Scientist: What makes this site hard for a binder? The target is RutF from Cohaesibacter, an NADH-FMN oxidoreductase of the flavin reductase family.

Colleague: It mixes two chemistries. There is a greasy, partly aromatic patch (I20, I37, V84, A87, Y149, Y154, with L9 and M13 nearby), and around it a rim of charge: K80 and R85, but also E81, E90, D92 and D96. A binder has to bury hydrophobic side chains in the first without mismatching charges on the second. Bear in mind that every verdict on binding here is a computed prediction, and the structures are modelled too; nothing is measured.

Scientist: Then here are the sequences. The binder is a nanobody, numbered sequentially along its chain.

Target: MLKIDGMRLRKAMGQYGTGIAVATTLDGDGAPHGLTINSFNSVSLDPPLVLWSLSHKSGNLNAFSQSDHFAINVLSQQQKEISVRFATPEADRFTDTDWHQGETGSPLLRDVVACLECKVEQMVEGGDHVIFIGRVVAATHLELPPLLYHGGAYHSLGPALD

Starting binder: QVQLVESGGGLVQAGGSLRLSCAASRRLSSFNAMAWFRQAPGKEREFVAKIETKSGSTTYGDSVKGRFTISRDNAEYLVYLQMDSLKPEDTAVYYCAAIAKIEFDWWNGEEIYWGQGTQVTVSS

Backbone model:
């Protein structure tokens, strides 16, 4: 079987510029969980579906897998600190983060570029990750420049091309 | 934004003591570790001490072991560096740092937030 080098794969994937988001949910005790992702993408307009993926090794796996809802909080370029906080292992993520519960119960972060509240539609095994497909039940946005990720580093949005 | 503000620097005679403070704008448990670094004129920034925020485990640079102690307050916003038996060689700008490992999806990295520094001068 052909094997690809993991560093080579990461370098190639790093050339695909993405936004940065925080996926959020509540566990069965009502405690908030969240983590930084850049695996978010669109799936369908009708029904309105999105996806993202979660490592089997994530400490958040049980909370997301046992919940029927999550939110996708798309970060602005002013929110790099939040991206770092929600990517830091074992960190206190919510005490100093401004958030409130949305209609599905998922935590919604304040001042994000976009917020998608989802019900879990399907979970699909994807190797060492689980793919979450969500049905979007509410969506909001602000006119803010997004936080970007490219080449293993955070970036701001440049001017639109003509 | 994460802000770190050092205080407590100054002039002290060799053999003396000084206590530095660092006030963080976020709970220390938002980071993996807090640390002190120092930079003498013409030299590279040098590690001094680190405290892991979850375990409380401390680590020291060889040149300060037994003389310096890093600690934090119970309110989890303040980090201290107690400096005893000071030597002229300890003269430097001392920087507070907050260290956050970055692990998400396929990516690993580290973010270090720096304070502005406080001058410590040890006279002979």
């Amino acid at each position: 079987m052909l094997k690809i080098d993991g560093m080579r794969l990461r370098k190639a994937m790093g050339q695909y510029g993405t936004g940065i988001a925080v996926a959020t949910t509540l566990d069965g005790d009502g405690a908030p969980h969240g983590l930084t992702i850049n695996s978010f993408n669109s799936v369908s307009l009708d029904p309105p579906l999105v996806l993202w993926s979660l490592s089997h090794k994530s400490g958040n796996l049980n909370a997301f897998s046992q919940s029927d809802h999550f939110a996708i909080n798309v970060l602005s370029q002013q929110q790099k600190e939040i991206s770092v906080r929600f990517a830091t292992p074992e960190a206190d993520r919510f005490t100093d983060t401004d958030w409130h519960q949305g209609e599905t119960g998922s935590p919604l972060l304040r001042d994000v570029v976009a917020c998608l509240e989802c019900k879990v539609e399907q979970m699909v095994e994807g190797g060492d990750h689980v793919i979450f497909i969500g049905r979007v039940v509410a969506a909001t946005h602000l006119e803010l420049p997004p936080l970007l990720y490219h080449g293993g580093a955070y970036h701001s949005l440049g001017p639109a091309l003509d | 934004q994460v802000q770190l503000v050092e205080s407590g620097g100054g002039l002290v005679q060799a053999g003396g003591s000084l206590r530095l403070s660092c006030a963080a704008s976020r709970r220390l448990s938002s980071f993996n570790a807090m640390a002190w670094f120092r930079q003498a004129p013409g030299k590279e920034r040098e590690f001094v001490a680190k405290i892991e925020t979850k375990s409380g485990s401390t680590t020291y640079g060889d040149s300060v072991k037994g003389r310096f102690t890093i600690s934090r307050d119970n309110a989890e916003y303040l980090v201290y560096l107690q400096m005893d038996s000071l030597k002229p060689e300890d003269t430097a700008v001392y920087y507070c740092a907050a260290i956050a490992k970055i692990e998400f999806d396929w990516w690993n990295g580290e973010e270090i937030y720096w304070g502005q520094g406080t001058q410590v001068t040890v006279s002979s």

Scientist: The starting binder is the first template. Take E111D, in CDR3. E111 forms a salt bridge with target K80 and packs against V84. Is E111D deleterious to binding of the target?

Colleague: Yes, strongly deleterious by prediction, so the template stays. The model finds no settled placement for D111. Aspartate keeps the charge but is shorter, so it may not serve K80 and V84 together.

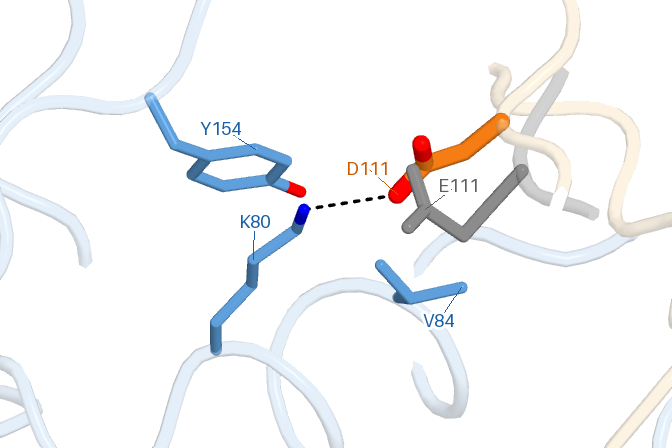
E111D in close-up, old side chain gray and new one orange, with target K80, V84 and Y154 in blue. Dashes in these pictures mark polar contacts in a single prediction; some don't hold up in repeat predictions, and the text doesn't count them.

Scientist: Next, I102L/W107Y, both in CDR3. I102 packs on V84. W107 packs on R10, M13, G14 and Y149 and hydrogen-bonds to N38. Does the pair leave the binding affinity intact?

Colleague: No, affinity is predicted to drop a long way, and the template is kept. Neither new residue gets a reliable position, so the model can't say which edit does the harm.

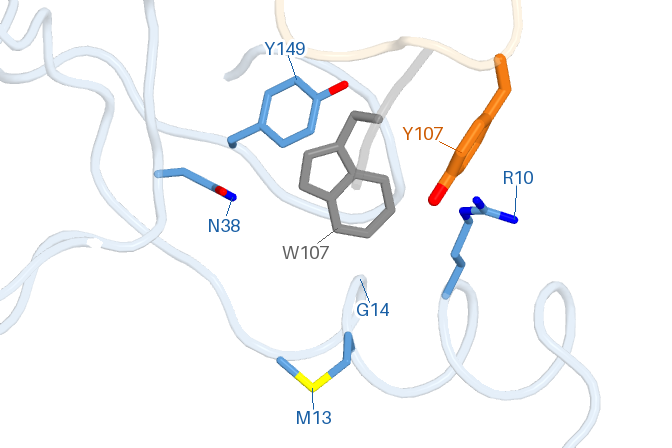
W107Y laid onto the template's pose, with target R10, M13, G14, N38 and Y149.

Scientist: D105G/W107Y keeps the tyrosine but changes a different partner. D105 packs on I37, and its side chain hydrogen-bonds to the backbone of N38 and S39. W107 is as before. Should this mutant be considered a gain-of-binding variant?

Colleague: No, it is predicted to lose binding, heavily, and is dropped. G105 only grazes N38. Y107 packs on G14, Y149 and G152 and bonds to the G14 backbone, but R10, M13 and the N38 bond are gone. Glycine has no side chain to replace the aspartate's hydrogen bonds, which probably contributes.

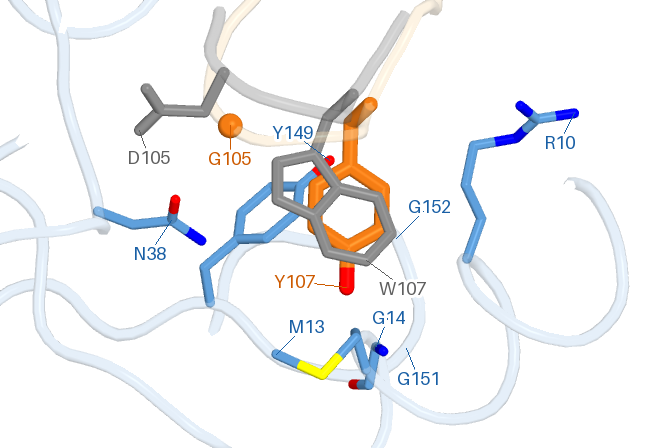
D105G/W107Y in close-up, with target R10, M13, G14, N38, Y149, G151 and G152.

Scientist: S29K/Y113V now. S29, in CDR1, hydrogen-bonds to D92 through both backbone and side chain. Y113, in CDR3, lightly touches E81 and V84. Rate the pair as positive, negative, or null for affinity.

Colleague: Negative, most likely, though less severely than the mutants so far. The template is unchanged. K29 makes only slight contact with A91 and D92, and V113 has no steady contact. N32 and K101 also lose hydrogen bonds to P89 and T88. A lysine beside an aspartate sounds favourable, yet no salt bridge forms in the model.

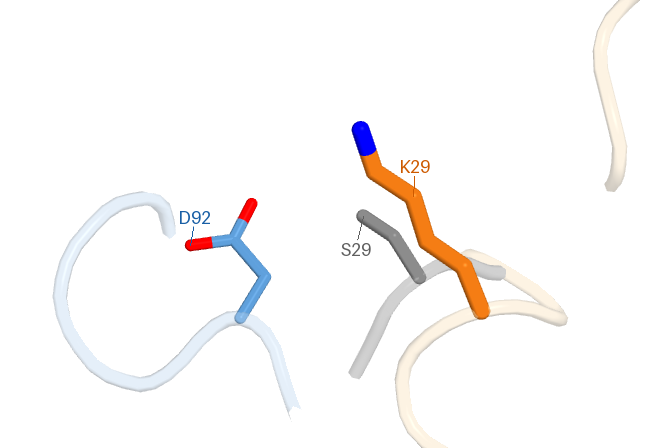
S29K in close-up, with target D92.

Scientist: I102L by itself, then. I102 packs on V84. Predict the outcome on complex formation with the target.

Colleague: Complex formation is predicted to be strongly disfavoured, and I102 stays. L102 has no dependable placement. Leucine is as greasy as isoleucine and the same size, so the likely issue is side-chain shape. This also shows that I102L is enough to spoil the earlier pair, whatever W107Y adds.

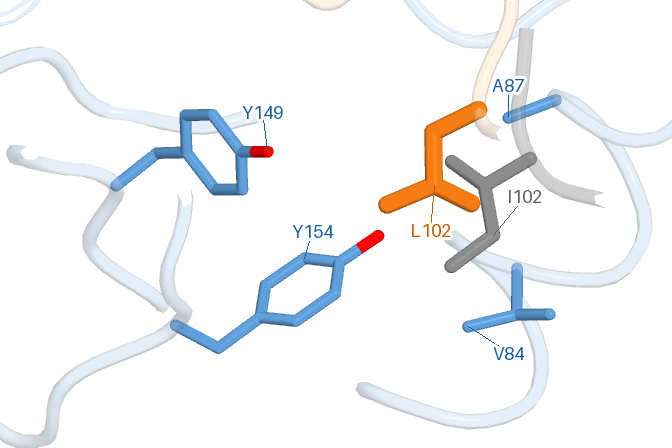
I102L in close-up, with target V84, A87, Y149 and Y154.

Scientist: A100T, two positions earlier in CDR3. A100 packs on T88. Is binding lower or higher after the edit?

Colleague: Much lower, by prediction, so A100 remains. The pose again becomes unreliable. Threonine is bulkier and more polar than alanine, and there may be little room for it beside T88.

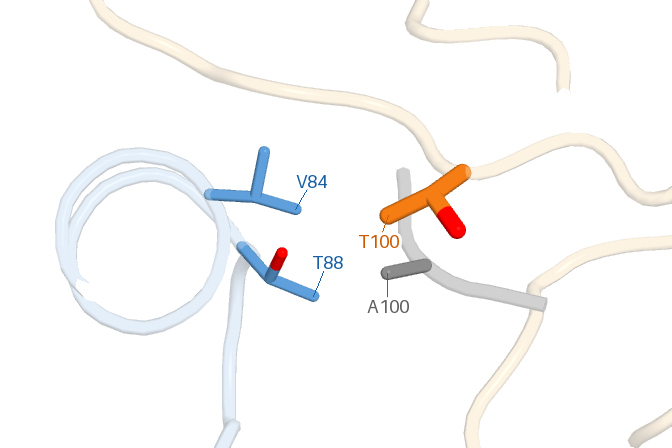
A100T in close-up, with target V84 and T88.

Scientist: Now both tryptophans change: W106M/W107Q. W106 packs on L9, R10 and M13, and its backbone hydrogen-bonds to R10. W107 covers R10, M13, G14 and Y149 and bonds to N38. Is the mutant deleterious?

Colleague: Yes, severely so in the predictions, and both tryptophans stay. M106 keeps the backbone bond and packs on M13 and H129, but leaves L9. Q107 retains only Y149. The likely cost is lost aromatic surface, though the two edits can't be separated. A new salt bridge from R27 to D96 doesn't rescue it.

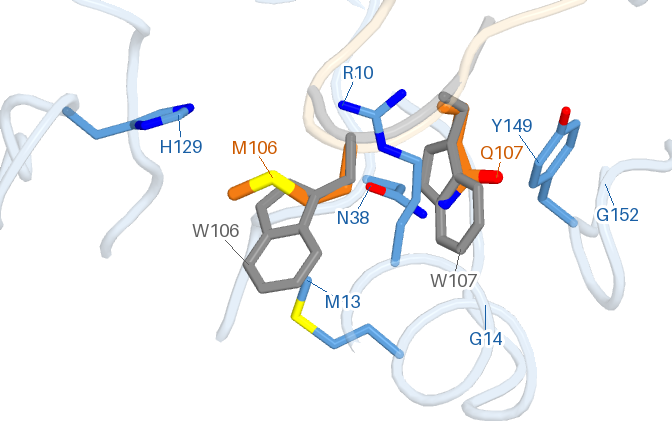
W106M/W107Q in close-up, with target R10, M13, G14, N38, H129, Y149 and G152.

Scientist: R27T moves to CDR1. R27 packs on T95, and its backbone hydrogen-bonds to D96. Does the edit leave binding affinity intact?

Colleague: No, affinity is predicted to increase. T27 is carried forward in a new template. It keeps the T95 packing and the backbone bond, and adds packing on D92. A compact, uncharged side chain seems to suit this spot, even with acidic neighbours.

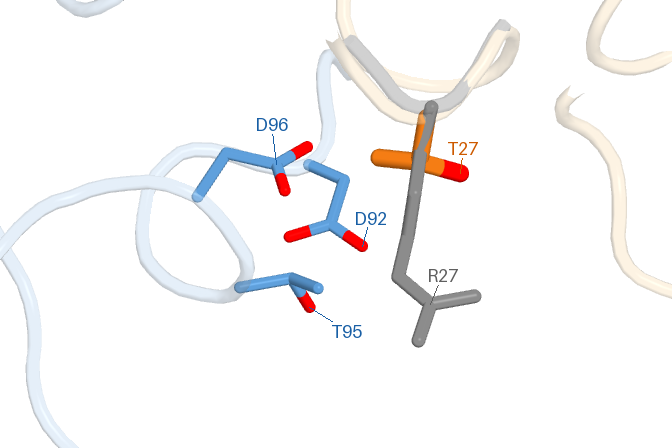
R27T in close-up, with target D92, T95 and D96.

Scientist: On that template, I102W/W107L. I102 still packs on V84, and W107 still holds R10, M13, G14, Y149 and N38. Is this a gain-of-binding variant?

Colleague: No, it is predicted to lose binding by a wide margin, and the template holds. Neither residue is placed with confidence. Leucine can't make tryptophan's side-chain hydrogen bond to N38, which may be part of it, but the pair hides each edit's share.

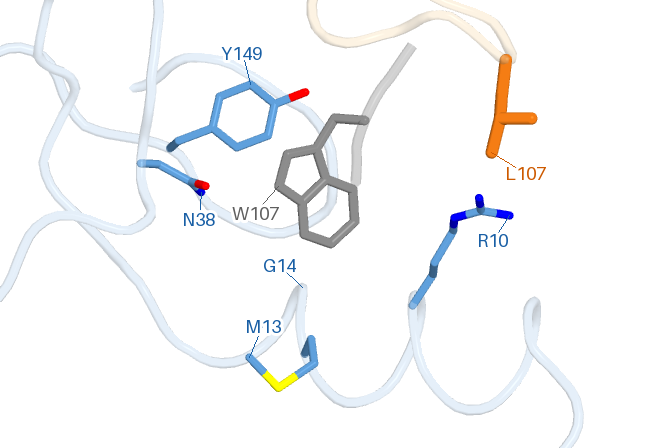
W107L laid onto the template's pose, with target R10, M13, G14, N38 and Y149.

Scientist: S29Y/Y113F. S29 now has only its backbone pairing with D92, and Y113 still makes light contact with E81 and V84. Positive, negative, or null?

Colleague: Null, most likely, so the template isn't replaced. F113 packs on K80, E81 and V84, but Y29 has no steady contact. Around them, R26 swaps its salt bridge from E81 to D96, T27 gains contacts with E81 and R85, and Q1 and V2 lose their backbone bonds to E81. Those gains and losses may roughly cancel.

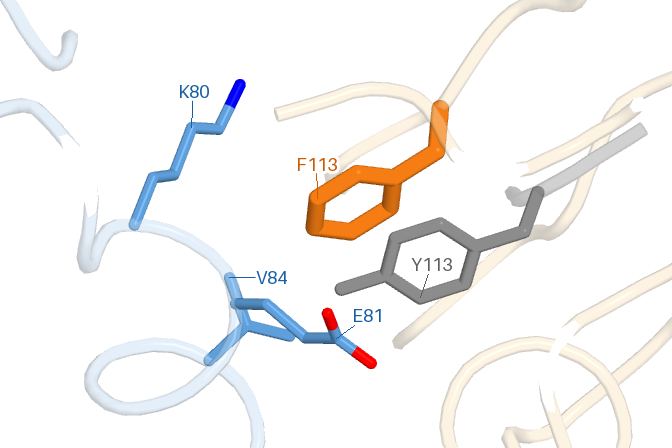
Y113F in close-up, with target K80, E81 and V84.

Scientist: T27H, then. T27 packs on D92 and T95, with its backbone bonded to D96. Predict the effect on complex formation.

Colleague: Predicted to be strongly disfavoured; T27 stays. H27 keeps the backbone bond but loses the packing on D92 and T95. S29 picks up a bond to D92, which isn't enough. The bulkier ring probably fits less well than threonine.

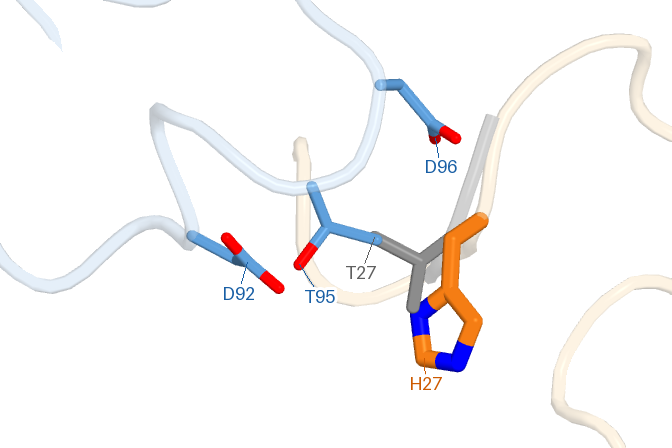
T27H in close-up, with target D92, T95 and D96.

Scientist: W106D/Y113K. W106 packs on L9, R10 and M13 and makes its backbone bond to R10; Y113 has its light contacts with E81 and V84. Is binding lower or higher?

Colleague: Far lower, as predicted, and the template is retained. Neither new side chain has a trustworthy position. A charged aspartate is a poor substitute for an aromatic ring against L9 and M13, a likely but unisolated cause.

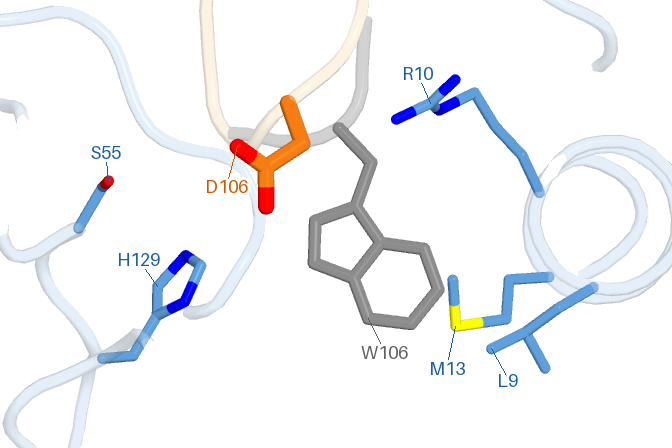
W106D in close-up, with target L9, R10, M13, S55 and H129.

Scientist: R26I/I102F joins CDR1 and CDR3. R26 has a salt bridge with E81 and packs on D96, but sits near the like-charged R85. I102 packs on V84. Is this mutant deleterious?

Colleague: No; it is predicted to be advantageous. Both edits are carried forward into the next template. I26 packs on R85 and D96, while F102 reaches V84, A87 and Y154. Q1 and Y77 also gain packing, on E81 and D96. Bonds from N32 to P89 and K101 to T88 disappear, so the gain probably comes from broader hydrophobic contact. Credit belongs to the pair.

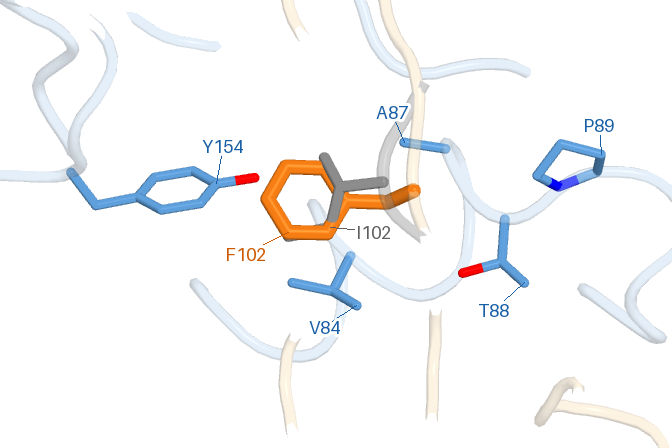
I102F in close-up, with target V84, A87, T88, P89 and Y154.

Scientist: With I26 and F102 in place, F104N/D105M. F104 packs on I20, T36, I37, N38, A87 and Y149; D105's side chain bonds to the N38 backbone. Does affinity stay intact?

Colleague: No, a large drop is predicted, and the template survives. Neither residue settles. Polar asparagine is a poor match for the greasy pocket F104 fills, and methionine can't replace aspartate's hydrogen bond.

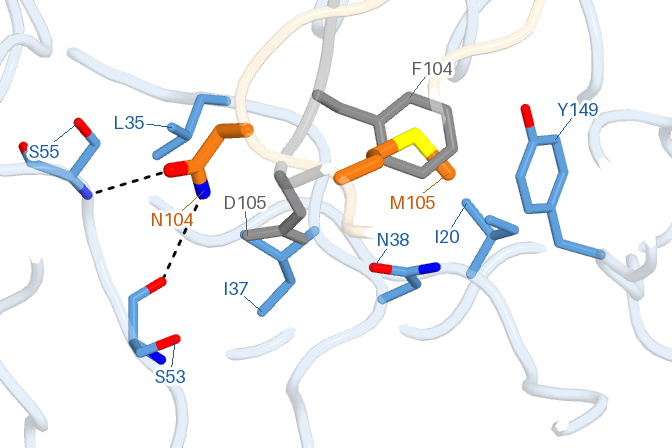
F104N/D105M in close-up, with target I20, L35, I37, N38, S53, S55 and Y149.

Scientist: A100L/F102K. A100 lightly touches V84 and T88; F102 packs on V84, A87 and Y154. Gain of binding?

Colleague: No, a heavy loss is predicted, and neither edit is kept. The modelled positions are unreliable. Lysine would put a charge where the template has an aromatic ring against hydrophobic residues, a plausible reason, though A100L may hurt too.

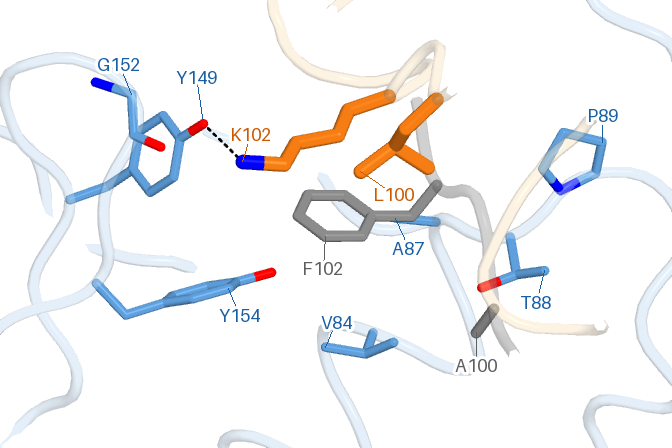
A100L/F102K in close-up, with target V84, A87, T88, P89, Y149, G152 and Y154.

Scientist: I26V/T27Y. I26 packs on R85 and D96; T27 packs on D92, with its backbone bonded to D96. How would you rate it?

Colleague: Negative, most likely, by a plain rather than drastic margin. The template stands. V26 keeps D96 but loses R85, perhaps because valine is smaller. Y27 keeps the contacts T27 had, so they don't show whether it does harm.

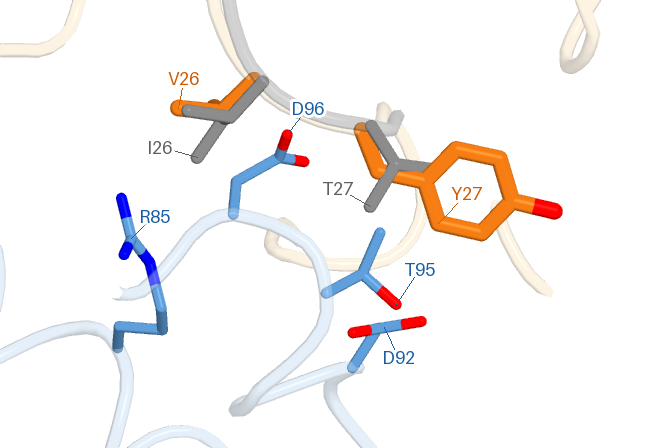
I26V/T27Y in close-up, with target R85, D92, T95 and D96.

Scientist: E103L/D105I. E103 pairs backbone to backbone with A87 and packs on P89; D105 bonds to the N38 backbone. What is predicted for complex formation?

Colleague: Strongly disfavoured, so both acids stay. The model has no firm position for either replacement. Isoleucine can't make D105's side-chain hydrogen bond, a likely factor, but E103L's share is unknown.

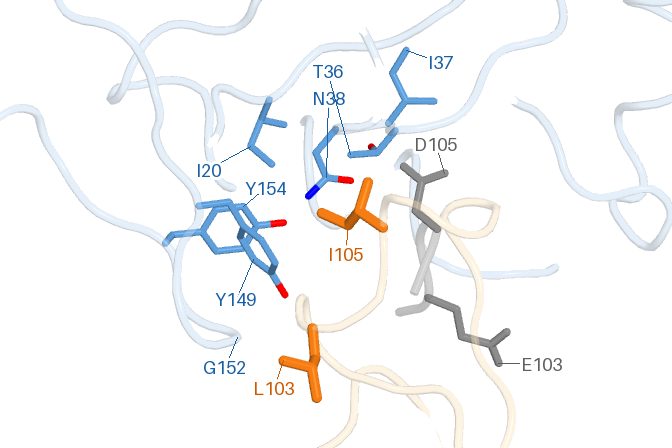
E103L/D105I in close-up, with target I20, T36, I37, N38, Y149, G152 and Y154.

Scientist: So which design is best overall?

Colleague: The template carrying R26I, R27T and I102F, predicted to bind far better than the start.

Best design: QVQLVESGGGLVQAGGSLRLSCAASITLSSFNAMAWFRQAPGKEREFVAKIETKSGSTTYGDSVKGRFTISRDNAEYLVYLQMDSLKPEDTAVYYCAAIAKFEFDWWNGEEIYWGQGTQVTVSS

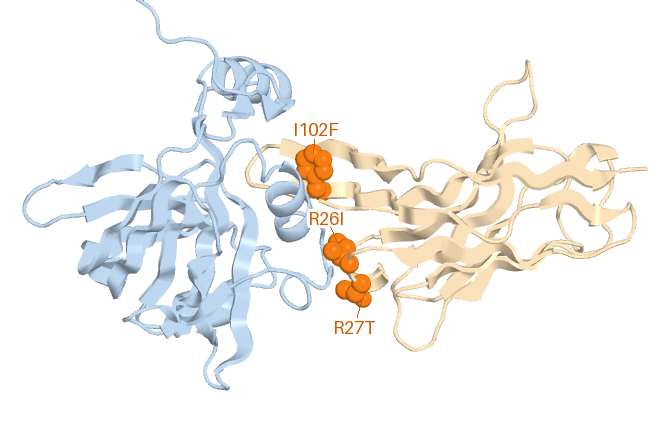
The whole final complex, target pale blue and binder pale orange, with the side chains that differ from the start as orange spheres.

Scientist: What does this target want from a binder?

Colleague: The predictions favor a CDR3 that buries aromatics. F104 fills the pocket around I20, I37 and Y149, while W106 and W107 cover L9, R10, M13 and Y149. Every replacement there fares much worse, though always alongside a second edit. Position 102 wants a hydrophobic side chain of the right shape: phenylalanine does well together with R26I, while leucine alone fails.

Scientist: And the polar positions?

Colleague: Keep E111 at full length for K80, since even aspartate fails alone. Keep D105 for the N38 backbone; glycine, methionine and isoleucine all fail there, each in a pair. Keep A100 small, as threonine alone is costly. In CDR1, threonine at 27 beats arginine and histidine in single edits. Isoleucine at 26 looks good against R85 and D96, but it was only tested in company. Position 113 is less clear: phenylalanine is tolerated alongside S29Y.

Scientist: What should be avoided?

Colleague: Polar or charged side chains in the greasy patch, extra bulk at 100 or 27, and the assumption that a similar residue is a safe swap. I102L and E111D both look mild on paper, and both are predicted to cost a great deal.